The target is bacterial holo-[acyl-carrier-protein] synthase.

Target sequence: MIIGTGIDLVDIPRFERTLERTPRLLQRLFAPSERTLRLASLAARYAAKEALIKALGGSDGVHWTEIEIASEPSGRPVFVLSGSTAAVVAERGITSLHLSMSHDAGLATAFVVAEGAPL

Starting nanobody, numbered sequentially along its chain: QVQLQESGGGLVQPGGSLRLSCAASGFTFGDYGMSWVRQAPGEGREWVSYISWNGRRTYYADSVKGRFTIARDNVKNTLYLLMDSLKSDDTAVYYCARSHQGSVIFKSVKGYPVWGQGTQVTVSS

Backbone model:
């Protein structure tokens, strides 16, 4: 059963300027393992985290550094959740998070579908 | 019935090693991610380590990284935790836990619907 969906679109040059202007934003938004990624990859992950929050219907109990994105051997992205964010997702009865990301023409986008069983 | 049975716990001196096993039955073991979780006396449960269904992804809590190794044998339906350089702080009941058959990985005690009964590990001189 679909519990929620989320989509986000990020202007990559604007995202870069935002990171440059805001001290420690990279540390607030990204886990240590993510912080050395290329700009387009960072922007796509920003979009993915925003899309997840939209699919949850809000950010209460969600911390951005607790949301990581790994790749399967196929290249398919998967969410890796920790801390209170993992608890929020689990407590919503969510058992699967489907993620698609793309970047092209100076834009990054992500789409999230949350699936689970009624509590 | 879905069952998880831990074994291999015991008393060990600081700096010692142990290998924990978790025998799985009643489900297709190779379809699920698995975790180890521990509970020290008088404390809440602490997530220790995760391994993906195919064994290709592993994650560790910072407190055990570099000392513990999670592994699985999908032919024998068994999950392992190889614990080296044990410290008194590692004294706990260790549980294995099965994830949902979903596309999300939980580095947390939350998100695991099935748990074993636990095995006691005691690290003392």
């Amino acid at each position: 059963m679909i519990i929620g969906t989320g989509i986000d679109l990020v202007d990559i040059p604007r995202f870069e300027r935002t990171l440059e202007r805001t001290p420690r934003l990279l540390q607030r938004l990204f886990a240590p393992s993510e912080r050395t990624l290329r700009l387009a990859s960072l922007a796509a992950r920003y979009a993915a985290k925003e899309a997840l929050i939209k699919a949850l219907g809000g950010s209460d109990g969600v911390h951005w550094t607790e949301i990581e994105i790994a790749s399967e051997p196929s290249g398919r992205p998967v969410f890796v959740l920790s801390g209170s964010t993992a608890a929020v997702v689990a407590e919503r009865g969510i058992t699967s998070l489907h993620l698609s990301m793309s970047h092209d023409a100076g834009l990054a986008t992500a789409f999230v579908v949350a699936e689970g069983a009624p509590l | 019935q879905v069952q998880l049975q831990e074994s291999g716990g015991g008393l060990v001196q600081p700096g010692g090693s142990l290998r924990l096993s978790c025998a799985a039955s009643g489900f297709t073991f190779g379809d699920y991610g698995m975790s180890w979780v521990r509970q020290a006396p008088g404390e809440g449960r602490e997530w220790v380590s995760y391994i993906s269904w195919n064994g290709r992804r592993t994650y560790y809590a910072d407190s055990v990284k570099g000392r513990f190794t999670i592994a699985r044998d999908n032919v024998k339906n068994t999950l392992y935790l190889l614990m080296d350089s044990l410290k008194s702080d590692d004294t706990a009941v260790y549980y294995c836990a099965r994830s949902h058959q979903g596309s999300v990985i939980f580095k947390s005690v939350k998100g695991y619907p099935v748990w074993g009964q636990g095995t006691q590990v005691t690290v003392s001189s």

Every structure and binding outcome described here comes from computation rather than experiment.

## Round 1: F106T/S108G

Both replacements fall in the binder's CDR3 loop, where F106 rests against the target's helical A86, V89 and A90, and S108 grazes target G83 and A86. The predicted consequence of F106T/S108G is much weaker binding. Threonine only brushes target L81 and A86, and glycine has no steady partner. Lost hydrophobic packing is a plausible cause, but either replacement could be responsible.

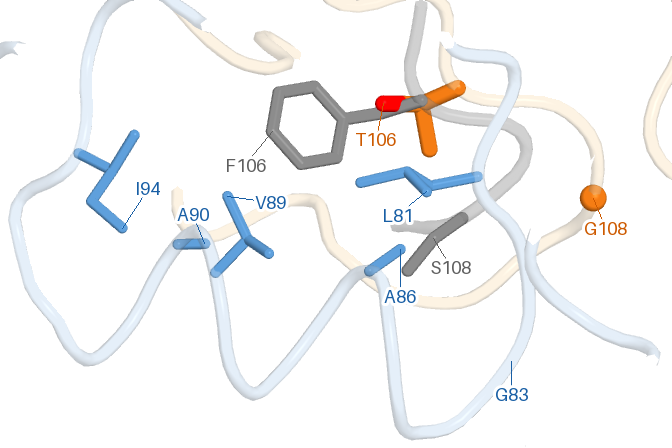
F106T/S108G near target G83, A86, V89 and A90, with old side chains gray, new ones orange and target residues blue. These views use one predicted model apiece and draw its polar contacts as dashes; some don't hold up in repeat predictions, and the text doesn't count them.

## Round 2: S108G

The starting design remains the parent, and S108G alone removes the serine beside target G83 and A86. This variant is modelled to associate far less readily than the parent. No reliable pose emerges. Since serine makes so little contact, glycine's flexibility may be unsettling the loop.

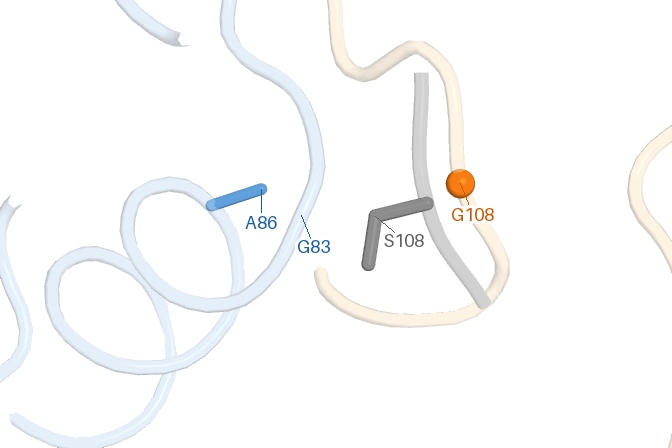
S108G beside target G83 and A86.

## Round 3: R57Y/S103G

R57, in CDR2, hydrogen-bonds to the target backbone at S71, and S103, in CDR3, does so at L97. What R57Y/S103G produces is essentially unaltered predicted binding, and the parent is kept. Tyrosine preserves the S71 bond and lies against target S71 and E72, while glycine makes a backbone bond with target F79. Gains and losses may balance.

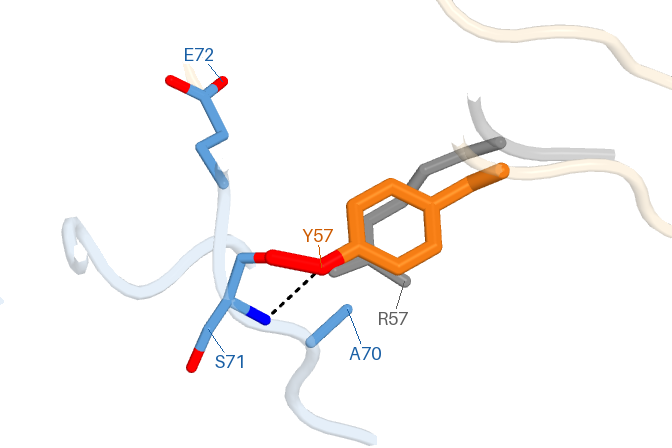
R57Y with target A70, S71 and E72.

## Round 4: R57M

R57M exchanges the arginine bonded to target S71 for a flexible, uncharged side chain. The variant is computed to be strongly affinity-enhancing and becomes the parent. Methionine settles against target E72, and binder R56, V104 and I105 gain contacts with target P73, S96 and V78, respectively. A slimmer, nonpolar residue may let both loops sit closer.

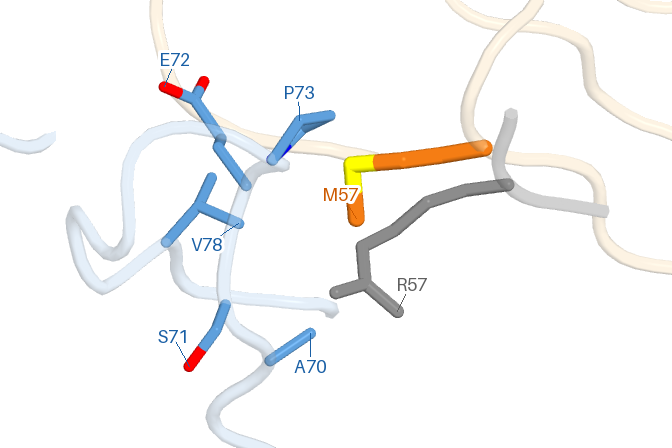
R57M among target S71, E72, P73 and V78.

## Round 5: S52R/S103N

In CDR2, S52 has no steady target contact, while S103 in CDR3 hydrogen-bonds with target S96 and L97. For S52R/S103N, binding is expected to improve, and both replacements are carried forward. Arginine forms a salt bridge with target E72. N103 keeps both bonds and presses against S96, and it and binder V104 gain backbone bonds with target T95. Charge pairing and added bonding along the strand could each contribute.

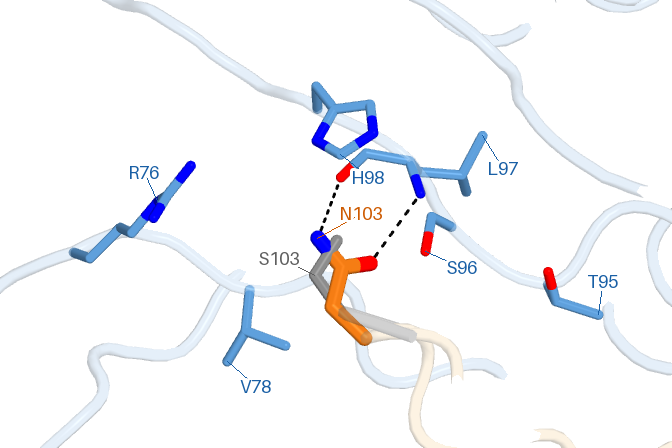
S103N alongside target T95, S96, L97 and H98.

## Round 6: F106I

F106I substitutes a smaller, branched side chain for the ring covering target A86, V89 and A90. Its consequence is a large drop in predicted binding. Isoleucine reaches only A86, and binder N103 loses bonds with target T95 and S96. Hydrophobicity alone seems insufficient without the ring's reach across the helix.

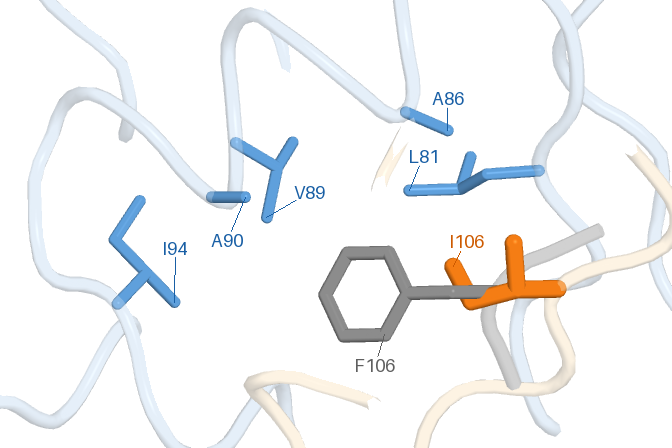
F106I facing target A86, V89 and A90.

## Round 7: K110W

K110W replaces a CDR3 lysine that leans on target A87 and forms a salt bridge with E91. The variant is predicted to associate about as readily as the parent, which is retained. Tryptophan keeps the A87 contact without the charge pair. The salt bridge may be worth little, or the larger ring may compensate for it.

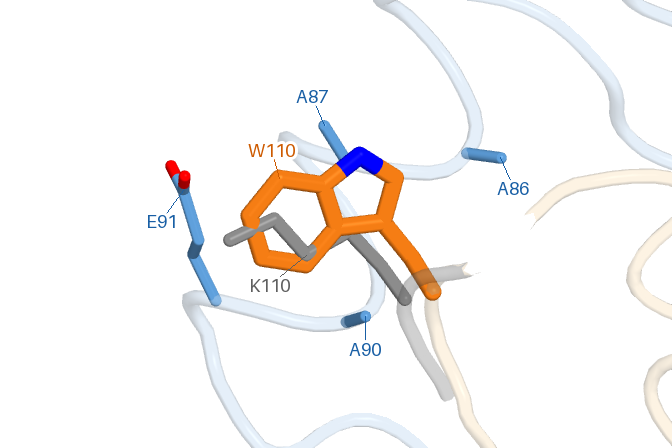
K110W near target A87, A90 and E91.

## Round 8: G102Y

G102Y adds a ring to CDR3 where glycine just skims target T95 and S96. What it produces in the model is weaker binding. Tyrosine finds no lasting partner, and neighboring N103 loses contacts with target S96 while its bonding to T95 rearranges. The added bulk probably disturbs the loop's fit against this strand.

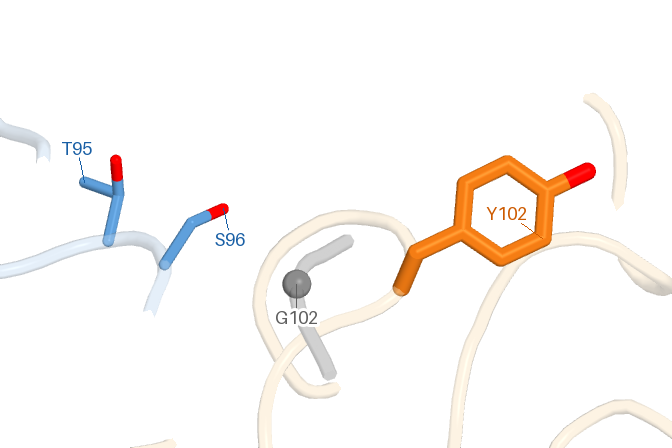
G102Y beside target T95 and S96.

## Round 9: F106I/K110A

This pair alters F106, over target A86, V89 and A90, and K110, against A87 and E91. F106I/K110A is computed to be strongly affinity-lowering. Isoleucine touches target L81 and A86, and alanine retains A87 without the salt bridge. Because F106I alone is already costly, the missing ring could explain the result, leaving the effect of K110A unknown.

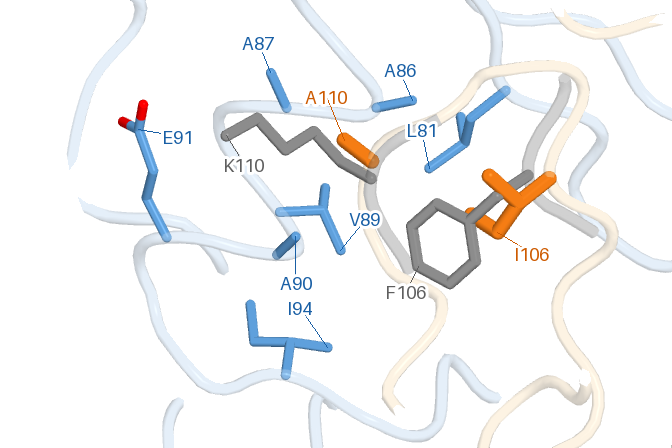
F106I/K110A with target L81, A86, A87, V89, A90 and E91.

## Round 10: R52N/M57W

In the parent's CDR2, R52 pairs with target E72, and M57 lies against E72 and V78. For R52N/M57W, binding is expected to deteriorate sharply. Asparagine makes no stable contact, although tryptophan spreads over target A70, S71, E72 and V78. The lost salt bridge, crowding by tryptophan, or both may outweigh the wider packing.

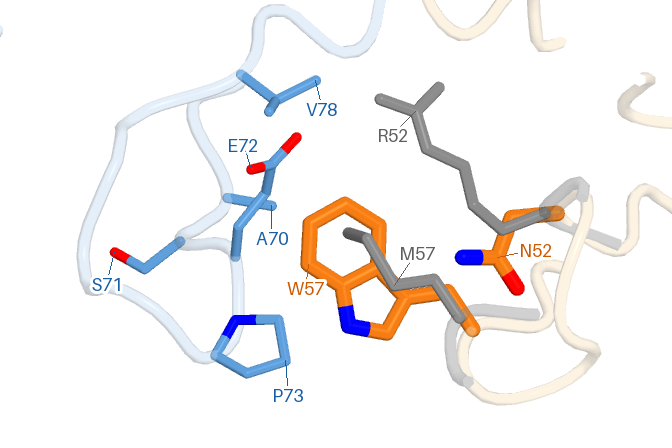
R52N/M57W around target A70, S71, E72 and V78.

## Round 11: K107L

K107, in CDR3, contacts target V80 and S82 and shares a backbone hydrogen bond with L81. With K107L, predicted binding holds, and the parent stays. Leucine reproduces all these contacts, suggesting that the position relies on its backbone and aliphatic carbons more than on charge.

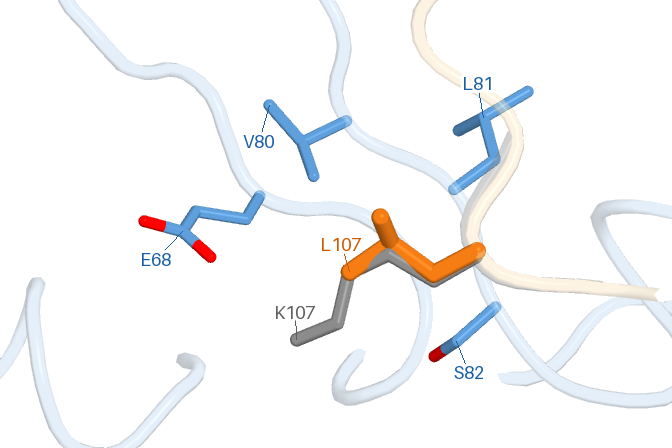
K107L near target E68, V80, L81 and S82.

## Round 12: N103G/G111H

Within CDR3, N103 hydrogen-bonds along target T95, S96 and L97, while G111 scarcely reaches target A90. N103G/G111H is modelled to associate far less readily than the parent. Histidine engages target A86, V89 and A90, but glycine gives up the strand bonds, and binder V104 loses its hold on T95 and S96. That loss may dominate, though histidine could also crowd binder F106 on the helix.

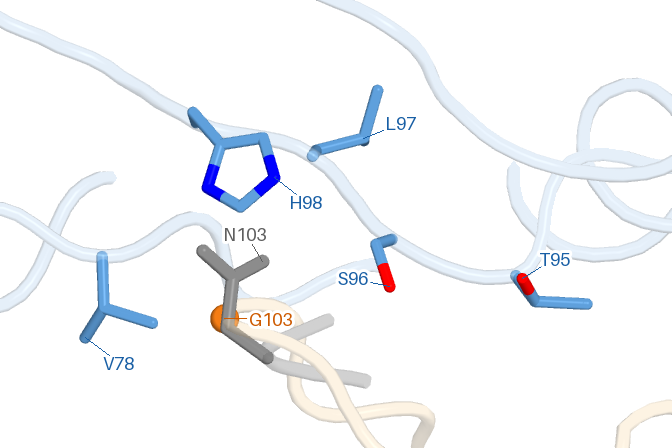
N103G with target V78, T95, S96 and L97.

## Round 13: N103Y/I105L

Here N103, bonded along target T95 to L97, changes together with I105, which contacts target V78 and V80 and pairs its backbone with F79 and L81. What N103Y/I105L produces is much weaker predicted binding. The pose shifts: tyrosine lodges among target residues including F79, L81, I94 and L97, while leucine moves to A86 and loses the backbone pairing. The loop appears to slip out of register, and either replacement could drive the movement.

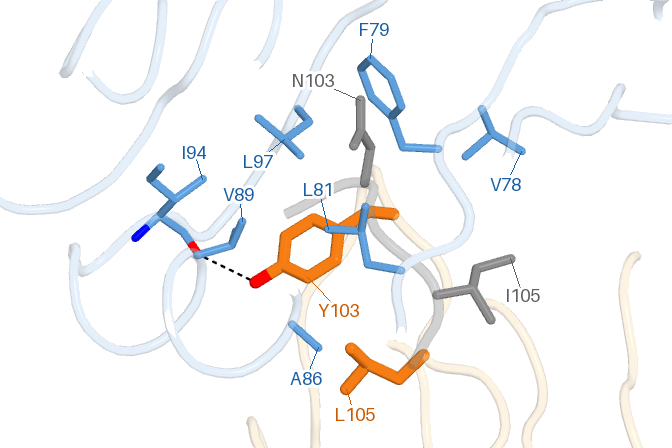
N103Y/I105L near target F79, L81, A86, I94 and L97, with the parent superposed on the variant's pose.

## Round 14: H100K/G102V

In CDR3, H100 rests on target T95, and G102 lightly touches T95 and S96. H100K/G102V is computed to lower affinity greatly. Lysine bonds to the target backbone at A90, valine merely grazes T95, and binder N103 and V104 lose their backbone bonds with T95. As with G102Y, a side chain at 102 may distort the loop, although H100K could share the responsibility.

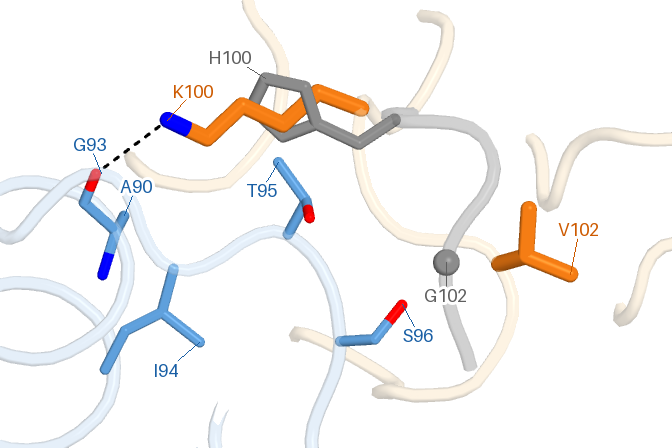
H100K/G102V near target A90, I94, T95 and S96.

## Round 15: I105N

I105N places a polar amide where isoleucine covers target V78 and V80 and bonds through its backbone to F79 and L81. Binding is expected to deteriorate severely. The variant has no dependable pose, so its contacts cannot explain the result, but an amide is probably a poor partner for two valines.

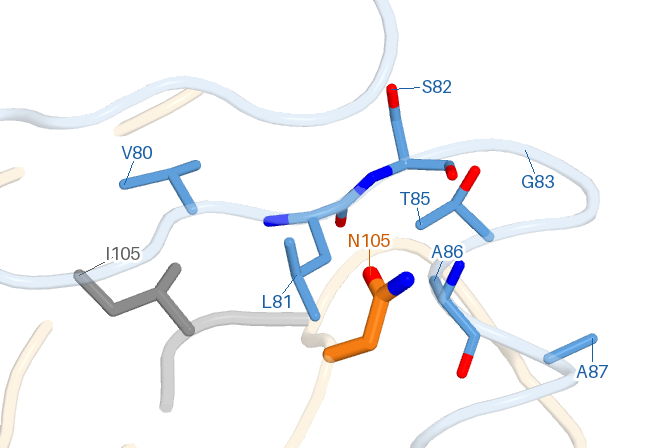
I105N superposed on the parent's pose, near target V80, L81, S82 and A86.

## Round 16: I105W

I105W puts a large aromatic side chain in place of the same isoleucine over target V78 and V80. The predicted consequence is far weaker binding. The pose is again too uncertain to interpret. Tryptophan may be too bulky to let the backbones pair, whereas compact, beta-branched isoleucine suits an extended strand.

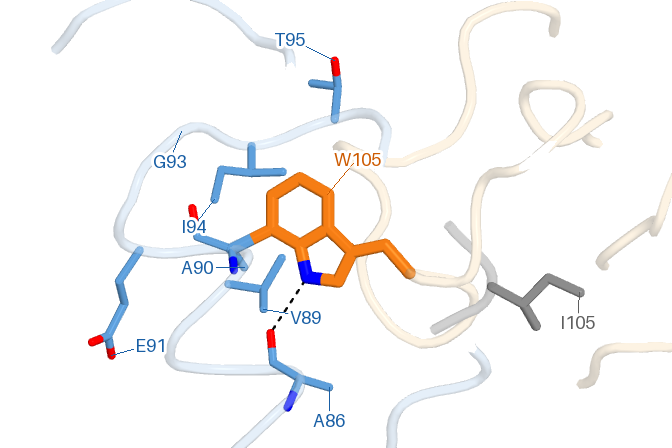
I105W with target A86, V89, A90 and I94.

## What the target wants

The best design carries S52R/M57/N103 in place of the starting residues, that is, the replacements S52R/R57M/S103N. It is predicted to bind far better than the start, with a confidently modelled interface.

Final sequence: QVQLQESGGGLVQPGGSLRLSCAASGFTFGDYGMSWVRQAPGEGREWVSYIRWNGRMTYYADSVKGRFTIARDNVKNTLYLLMDSLKSDDTAVYYCARSHQGNVIFKSVKGYPVWGQGTQVTVSS

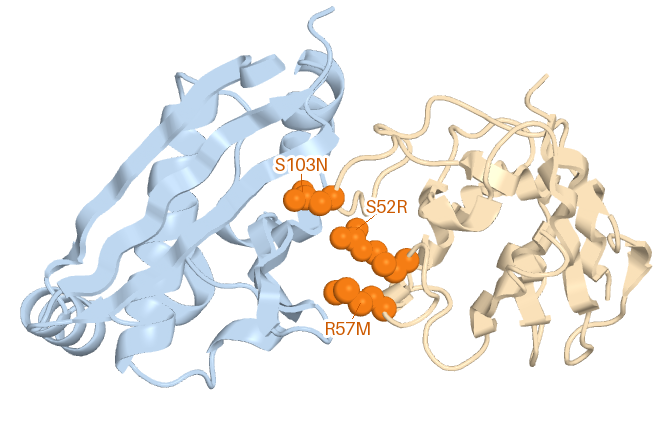
The final complex, with the target pale blue, the binder pale orange and the side chains that differ from the start as orange spheres.

The predictions favor a CDR3 that pairs its backbone with the target's strands, at F79 and L81 and from T95 to L97. On the binder, this means a small hydrogen-bonding residue such as asparagine at 103, nonpolar V104, and isoleucine at 105, followed by phenylalanine at 106 to span the target helix. In CDR2, they favor methionine at 57 against target E72 and V78, and arginine at 52 opposite E72, though arginine's benefit is seen only together with S103N. Binder positions 107 and 110 are more permissive, accepting leucine and tryptophan, respectively.

The predictions disfavor shrinking binder F106, making 105 polar or bulky, adding bulk at G102 and putting glycine at 108. The last two positions hardly touch the target, so they probably matter through the shape of the loop.